# A nanobody against a copper-binding protein from Pseudomonas aeruginosa

How does a binder hold a surface that offers mostly grease and few polar handles? This site on a copper-binding protein from Pseudomonas aeruginosa is made of alanines, prolines, methionines and other nonpolar side chains, with a tryptophan and an arginine among them. Burying such a surface can supply binding energy, while shape and polar contacts must set the orientation.

Target sequence: MKTRYLYATLLLALTFGAQAETMPGMAMEDMQTQQAAATATAEGTVKAIAPDRASITVAHGAVPTLRWPPMTMRFKITPEQSHGLTVGDRVTFDFRVDAGAASIVAIRRQ

Starting nanobody (VHH): QVQLVESGGGLVQAGGSLRLSCVVSGSFSLILTIGWYRQAPGKQRELVAAIILDSNINYVDSVKGRFTISKDNAKKTVYLQMNSLKPEDTADYFCNLVTLSGRISDVWGQGTQVTVSS

Predicted structure:
């Protein structure tokens, strides 16, 4: 990938080894892939919180914009966002879907 | 352009089994959901089974334990194994692919008829 070398050259000529290969390598531009993400809103009940608080499992209602039925699903979350959440909480949340993953953008207790 | 072609439908007696196949062809970006819907005469199309974000599997309650969705990425094929079929499973079965490329969009196959006789 030529773009990776341009970044490495800008940093220092001594380090060519900067090589974020995200990929199956089908797309040439990782920045464009980030623009392809979709956001949606859901509400539901927290069913589990991972021990490291980096993911939560939510039984949520339908998400018509993604054609999703009511279901229970895991979402990535940051420790800061998960602070104060407990299993059984009713929540409303915005999330983003990209690269096969769903991540919390904003979450609040009802 | 993406196309979906279903096969494997037919007439089967109650208690029998069928396996539906959906072959995906063409080019696409990010897949959000791939799965099966069904529509009985005079009824709304309903979700039967889906693979969401390549890992989360969802079934409608009436088919849990009887139907299994799976995929073979090398063959670009999604399957619906239908066991213990009941007359109320009679419907047109449609494969559906939901993709993201700046916008959410979906593609439907033409369907395959499943008829379960009592």
């Amino acid at each position: 990938m030529k773009t990776r070398y341009l970044y490495a050259t800008l940093l220092l000529a001594l380090t060519f080894g900067a090589q974020a290969e995200t990929m199956p390598g089908m797309a040439m531009e990782d920045m464009q892939t980030q623009q392809a993400a979709a956001t949606a809103t859901a509400e539901g009940t927290v069913k589990a919180i991972a021990p490291d608080r980096a993911s939560i499992t939510v039984a949520h209602g339908a998400v018509p914009t993604l054609r999703w039925p009511p279901m229970t699903m895991r979402f990535k979350i940051t420790p800061e966002q998960s602070h104060g959440l407990t299993v059984g909480d009713r929540v409303t949340f915005d999330f983003r879907v990209d690269a096969g993953a769903a991540s919390i953008v904003a979450i609040r207790r009802q | 352009q993406v196309q979906l072609v279903e096969s494997g439908g037919g007439l089967v007696q109650a208690g029998g089994s069928l396996r539906l196949s959906c072959v995906v062809s063409g080019s696409f970006s990010l897949i959000l959901t791939i799965g099966w819907y069904r529509q009985a005469p005079g009824k709304q199309r309903e979700l039967v089974a889906a693979i969401i974000l390549d890992s989360n599997i969802n079934y409608v309650d009436s088919v849990k334990g009887r139907f299994t969705i799976s995929k073979d990425n090398a063959k670009k094929t999604v399957y619906l194994q239908m066991n213990s079929l009941k007359p109320e499973d009679t419907a047109d079965y449609f494969c559906n692919l939901v993709t993201l490329s700046g916008r959410i969009s979906d593609v439907w196959g033409q369907g395959t008829q499943v008829t379960v006789s009592s």

Numbering runs sequentially along each chain, without an antibody scheme. All structures here, and all judgments of whether a change helps or hurts binding, come from computation rather than measurement.

At the outset, the binder's CDR1 reaches target W68 and V97 to A99, its CDR2 covers W68, M71 and M73, and its CDR3 meets A36 to A38, L66 and R67. Every change is made in the binder, and each variant is built on and compared with the current lead, initially the starting design.

## Positions across the binding loops

Is binding to the target diminished in the G102Y variant? Prediction: no, it is enhanced. Neither glycine nor tyrosine at this CDR3 position keeps a steady contact with the target. The binder resettles, however: its T33 gains a hydrogen bond to the backbone of target L66, and its I52 and N58 reach target P69. Replacing a flexible glycine may help indirectly by restraining the loop. This variant becomes the current lead.

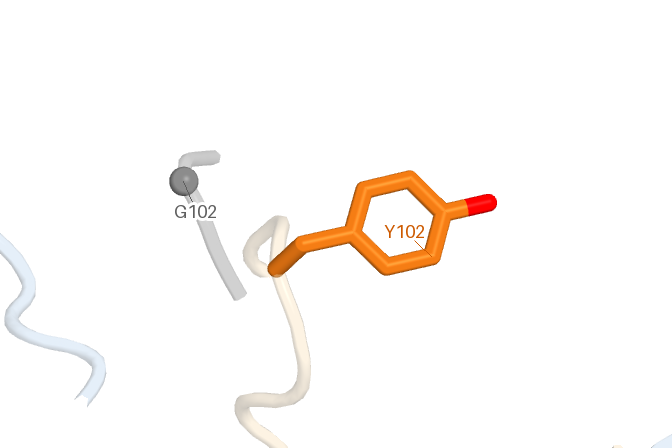
G102Y, with the old binder laid onto the new pose and no target residue near enough to draw; close-ups show old side chains in gray, new ones in orange and target residues in blue. In every panel, a dashed line is a polar contact in that particular model; only those that persist from model to model count as bonds in the text.

Does L32M reduce the binder's affinity for the target? Prediction: yes, affinity seems to decrease. In CDR1, leucine only grazes target A38, L66, W68 and V97, whereas methionine settles against L66 and V97. But the binder moves, and neighboring T33 loses its hydrogen bonds to target L66 and W68, which probably outweighs the closer packing.

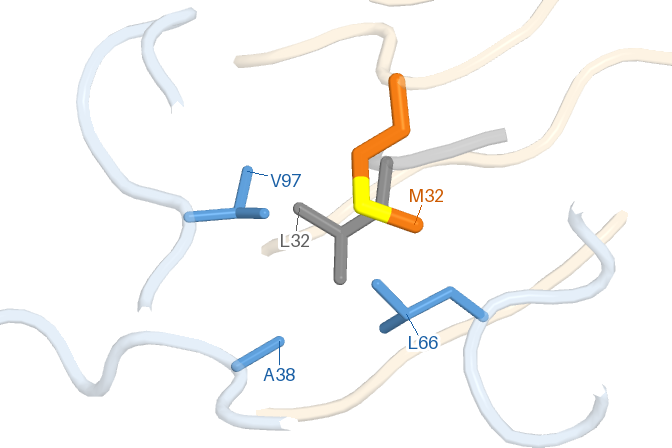
L32M beside target A38, L66 and V97.

Is it true that N58D would leave binding unaffected? Prediction: no, binding would drop sharply. This CDR2 asparagine rests on target P69, which aspartate hardly reaches, and binder T33 loses its bond to target L66. A charged carboxylate is plausibly costly to strip of water beside a nonpolar proline.

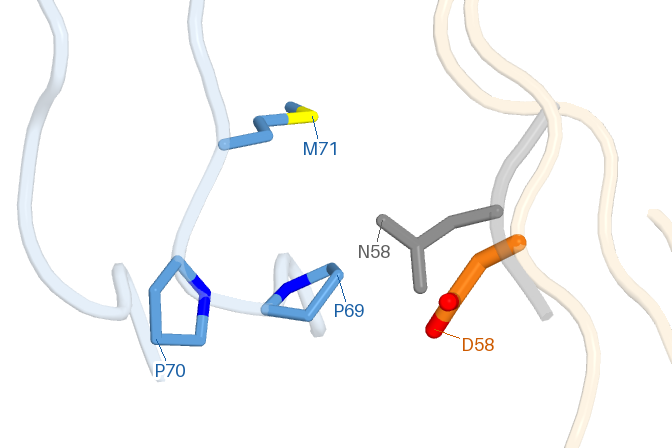
N58D near target P69, P70 and M71.

Does L53Y raise, lower or preserve binding? Prediction: it lowers it. Tyrosine keeps this CDR2 leucine's contacts with target W68, M73 and V97, and adds hydrogen bonds to the backbone of D98, A101 and A102. Yet binder T33 loses both its hydrogen bonds, and framework L47 leaves target P69. The larger ring seems to win local contacts by displacing the rest of the binder.

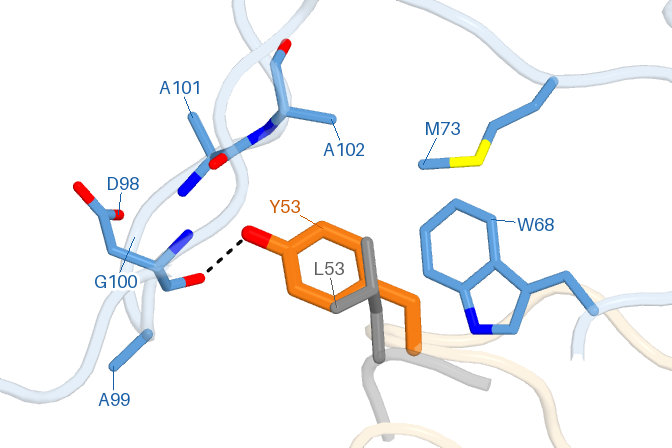
L53Y among target W68, M73 and D98 to A102.

## CDR3 and CDR1

What's the binding verdict on L100Y+I104L? Prediction: unfavorable, with weaker binding. In CDR3, position 100 gives up target A36 while keeping A37 and A38, and position 104 moves from target A38 to L66 and R67. Binder T33 also loses its bond to target L66. This pair alone cannot tell us which change is responsible.

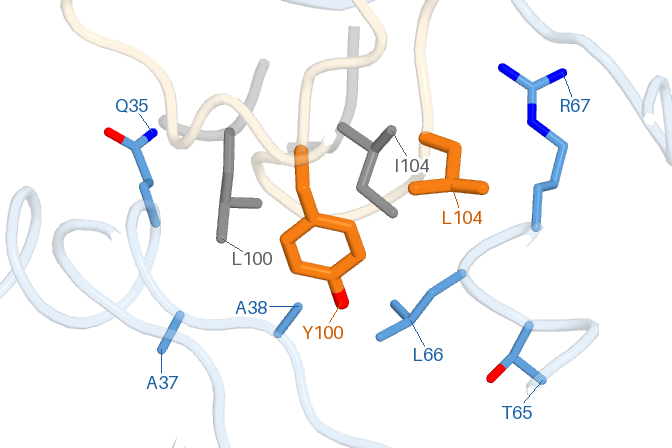
L100Y+I104L near target A37, A38, L66 and R67, with the old binder laid onto the new pose.

Would S27G+N96P be preferred over the current lead? Prediction: no, the lead binds far better. S27 in CDR1 only brushes target M23, and N96 at the base of CDR3 only brushes target R67, yet the variant has no reliable docking position. Glycine adds flexibility and proline removes a backbone hydrogen-bond donor, so either might disturb loop shape.

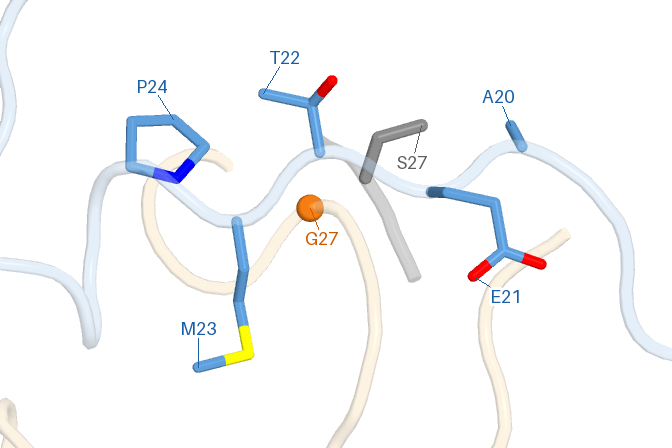
S27G near target A20 to P24, with the variant laid onto the earlier design's pose.

Is binding diminished in the F28Y variant? Prediction: no, it is about the same. This CDR1 phenylalanine makes glancing contact with target P24 and M26, and tyrosine has no steady partner. Those contacts apparently contribute little, and the lead stays.

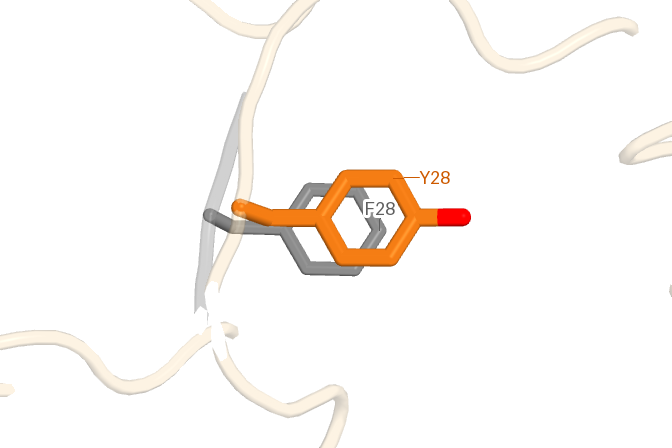
F28Y, with the old binder laid onto the new pose and no target residue within drawing range.

Does I34K+L100V reduce affinity? Prediction: yes, affinity seems to decrease. Leucine 100 lies along target A36 to A38, while the shorter valine just skims A37 and A38. Position 34 has no steady target contact in either form, but it usually faces a nanobody's core, where lysine would be unwelcome. Either change could carry the cost.

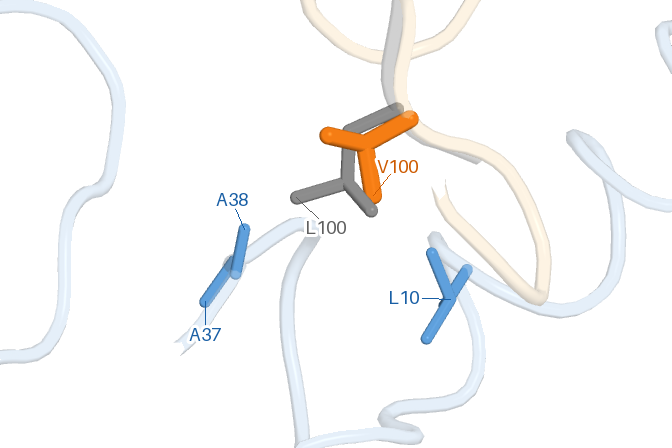
L100V near target L10, A37 and A38, with the old binder laid onto the new pose.

## CDR2 and the surface around target P69

Is it true that I52T would leave binding unaffected? Prediction: no, binding would drop. Isoleucine covers target W68, P69 and M71, while threonine sits against M71 and M73. Binder D54 gains a salt bridge to target R74, but binder T33 loses its bond to target L66. A hydroxyl probably suits this nonpolar patch poorly.

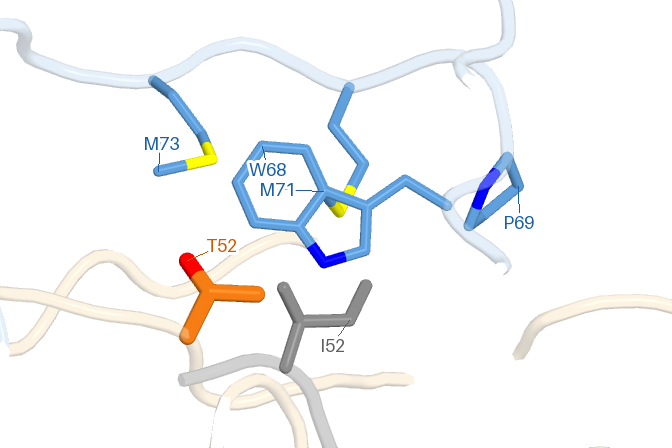
I52T beside target W68, P69, M71 and M73.

Does S29A+N58S raise, lower or preserve binding? Prediction: it preserves it, and the lead stays. Position 29 in CDR1 loses a faint contact with target G25, and serine 58 scarcely reaches target P69. Aspartate loosened that same contact and fared far worse, which points toward its charge as the trouble, although S29A clouds the comparison.

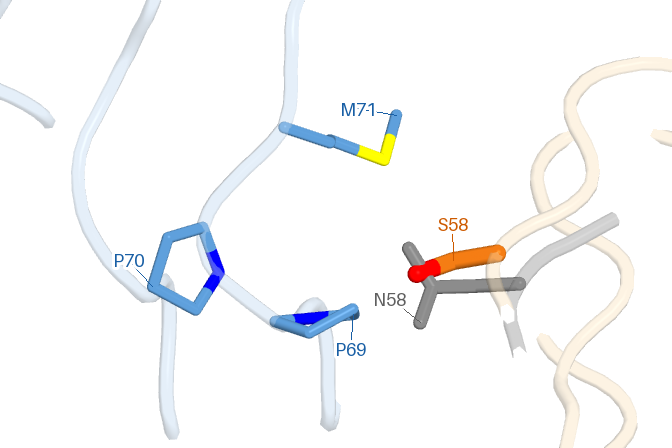
N58S near target P69, P70 and M71.

What's the binding verdict on N58H? Prediction: favorable, with stronger binding. Histidine keeps the contact with target P69, and binder N56 now meets target M73. A flat ring that remains polar may be a good partner for the face of a proline. The current lead now carries G102Y+N58H.

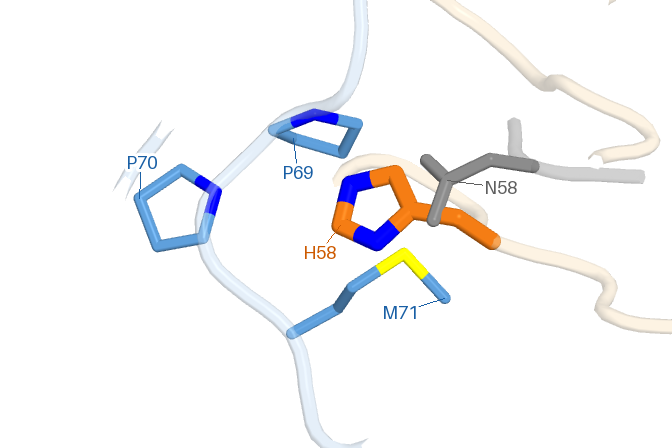
N58H alongside target P69, P70 and M71.

Would H58I be preferred over the current lead? Prediction: no, the lead binds far better. Isoleucine retains target P69 and even adds M71 as the binder repositions, so the contacts do not explain the loss. Perhaps a branched, wholly nonpolar side chain fits less well than a flat, polar one.

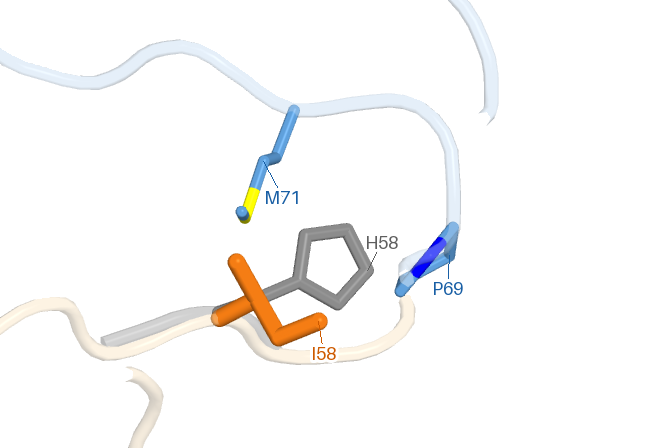
H58I near target P69 and M71, with the old binder laid onto the new pose.

## The loops around target W68 and the alanine stretch

Is binding diminished in the I31Y+I52V variant? Prediction: no, it is enhanced. Position 31 in CDR1 has no steady target contact before or after. Valine 52 keeps target W68 and M71 and trades P69 for M73, while binder L32 gains target A38. Valine is shaped like threonine but stays nonpolar, which may matter, though the credit cannot be divided between the changes. Both join the current lead.

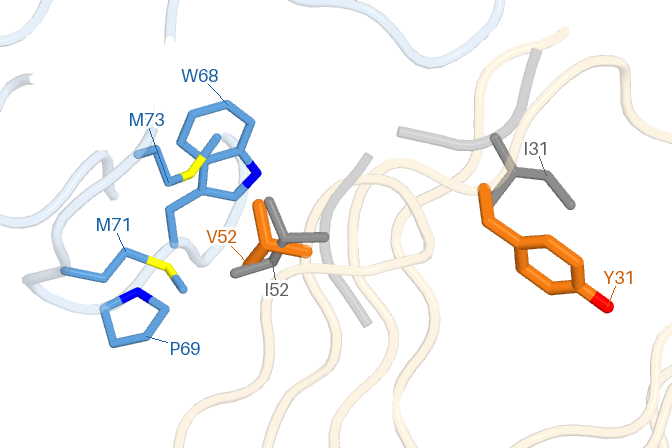
I31Y+I52V, with target W68, P69, M71 and M73 drawn.

Does L100Y alone reduce affinity? Prediction: yes, affinity seems to fall steeply. Leucine now lies on target A36 and A37, whereas tyrosine contacts A38 instead. Binder L32 loses that same A38, and binder T33 no longer presses against target W68. The ring appears too bulky for this shallow surface.

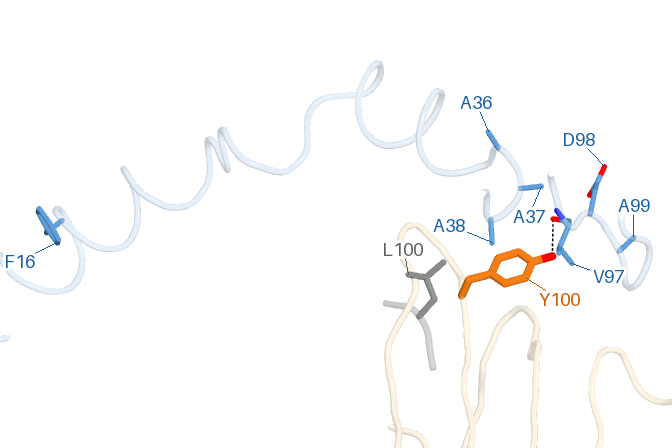
L100Y near target A36 to A38 and V97 to A99.

Is it true that L32Y+T33D would leave binding unaffected? Prediction: no, binding would drop greatly. In the lead, L32 touches target A38 and V97, while T33 lies against target R67 and W68 and hydrogen-bonds to W68 and the L66 backbone. With bulk and charge added together, no convincing bound arrangement emerges, and either could be the cause.

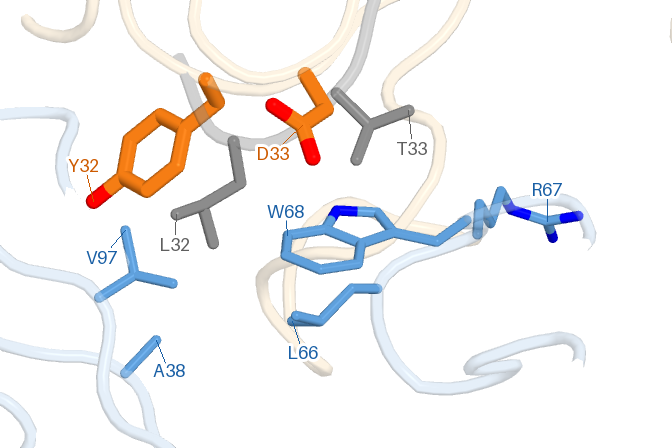
L32Y+T33D near target A38, L66 to W68 and V97, with the variant laid onto the earlier design's pose.

Does T33A raise, lower or preserve binding? Prediction: it lowers it greatly. Alanine lacks threonine's hydroxyl and some of its packing surface, and the binder can no longer be placed with confidence. Since so small a side chain is unlikely to clash, the threonine's bonds to target L66 and W68 probably help anchor the complex.

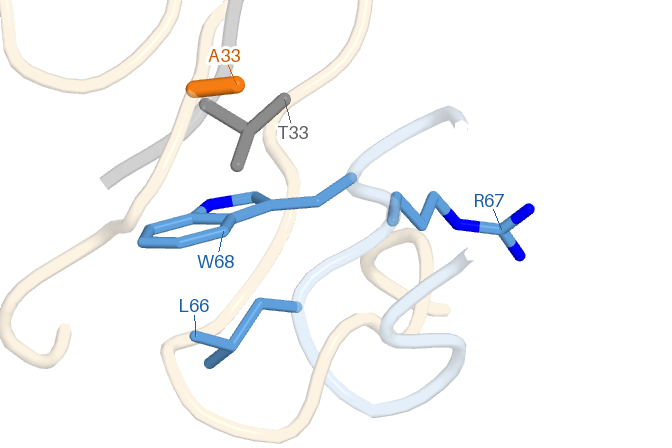
T33A by target L66, R67 and W68, with the variant laid onto the earlier design's pose.

What's the binding verdict on S101M? Prediction: unfavorable, with much weaker binding. This CDR3 serine lightly touches target A36, and methionine finds no steady partner. The binder shifts, its L32 leaving target A38 and its T33 losing target R67 and the bond to L66. The longer side chain may unsettle the loop while burying nothing in return.

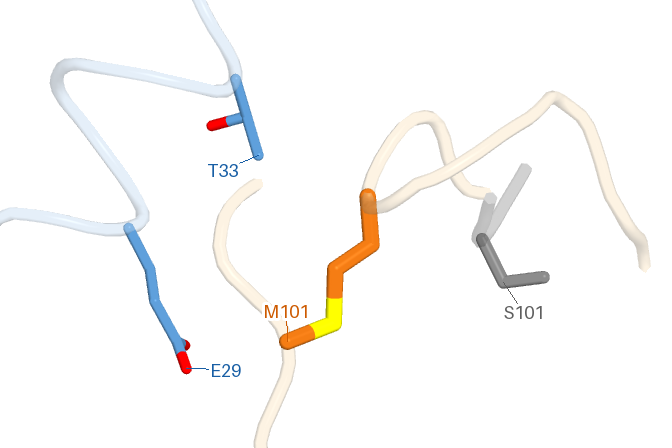
S101M, with the target's E29 and T33 drawn.

Would T33D alone be preferred over the current lead? Prediction: no, the lead binds far better. Again there is no trustworthy docking position, so this change is harmful even without L32Y. Target R67 might look like an invitation for an acid, but aspartate cannot donate a hydrogen bond as threonine's hydroxyl does, and its charge would be hard to bury.

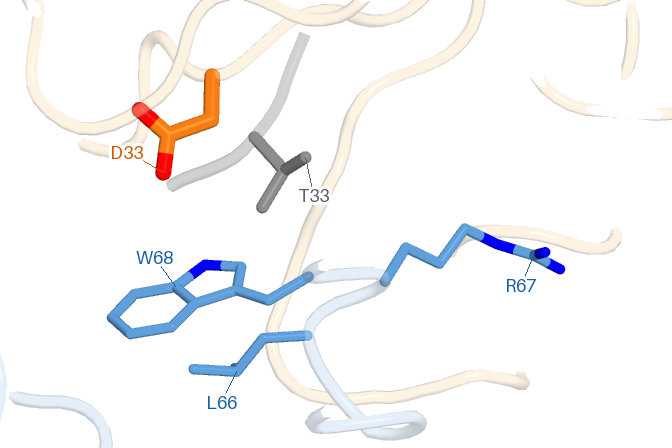
T33D by target L66, R67 and W68, with the variant laid onto the earlier design's pose.

Is binding diminished in the N56S variant? Prediction: yes, greatly diminished. This CDR2 asparagine lies against target M73, while serine meets M71 instead, and binder L32 loses target A38. Serine may be too short to cover M73, though these modest differences hardly account for so large an effect.

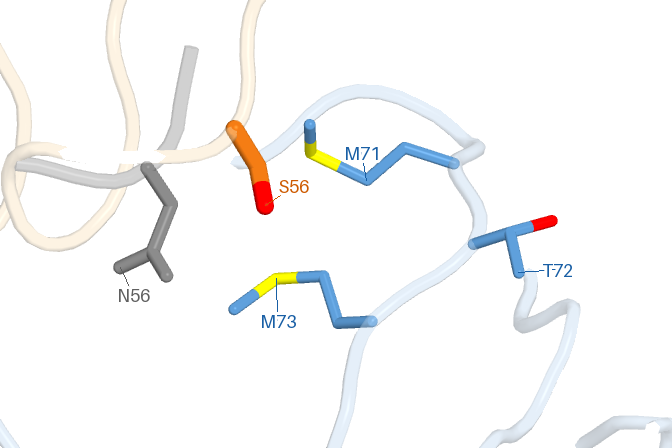
N56S near target M71, T72 and M73.

## What this target wants from a binder

The best design carries I31Y+I52V+N58H+G102Y. It is predicted to bind far better than the starting nanobody, with a confidently modelled interface.

Final sequence: QVQLVESGGGLVQAGGSLRLSCVVSGSFSLYLTIGWYRQAPGKQRELVAAIVLDSNIHYVDSVKGRFTISKDNAKKTVYLQMNSLKPEDTADYFCNLVTLSYRISDVWGQGTQVTVSS

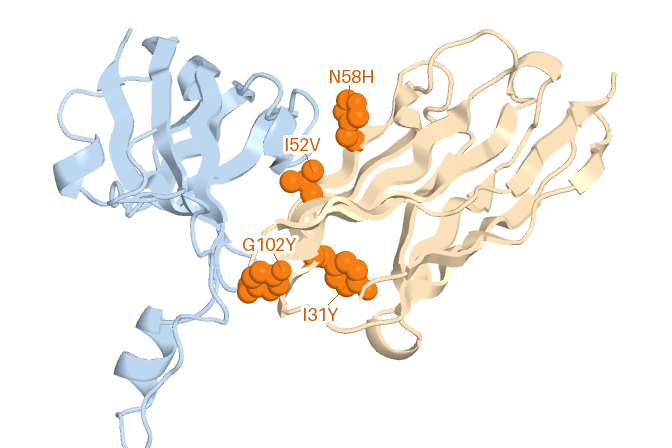
The whole final complex, with the target in pale blue, the binder in pale orange and side chains that differ from the start as orange spheres.

Above all, the predictions favor threonine at binder position 33, hydrogen-bonded to target W68 and the backbone of L66. Around it they favor medium-sized aliphatic side chains: L32 on target A38 and V97, V52 and L53 on W68 and M73, and L100 on A36 and A37. In CDR2 they also favor asparagine at 56 against target M73 and histidine at 58 against target P69.

In the model, binder L47 adds to the cover of target P69, V98 meets L66, and I104 meets A38. Target R67 is flanked by binder V98, W108 and D106, the last forming a salt bridge. These roles are not tested individually. Tyrosine is favored at 102 and accommodated at 31, both without steady target contact.

The predictions disfavor aspartate at 33 or 58, isoleucine at 58, tyrosine at 53 or 100, methionine at 32 or 101, threonine at 52, and smaller side chains at 33 or 56. Extra local contacts are not expected to pay when they pull T33 away from its partners.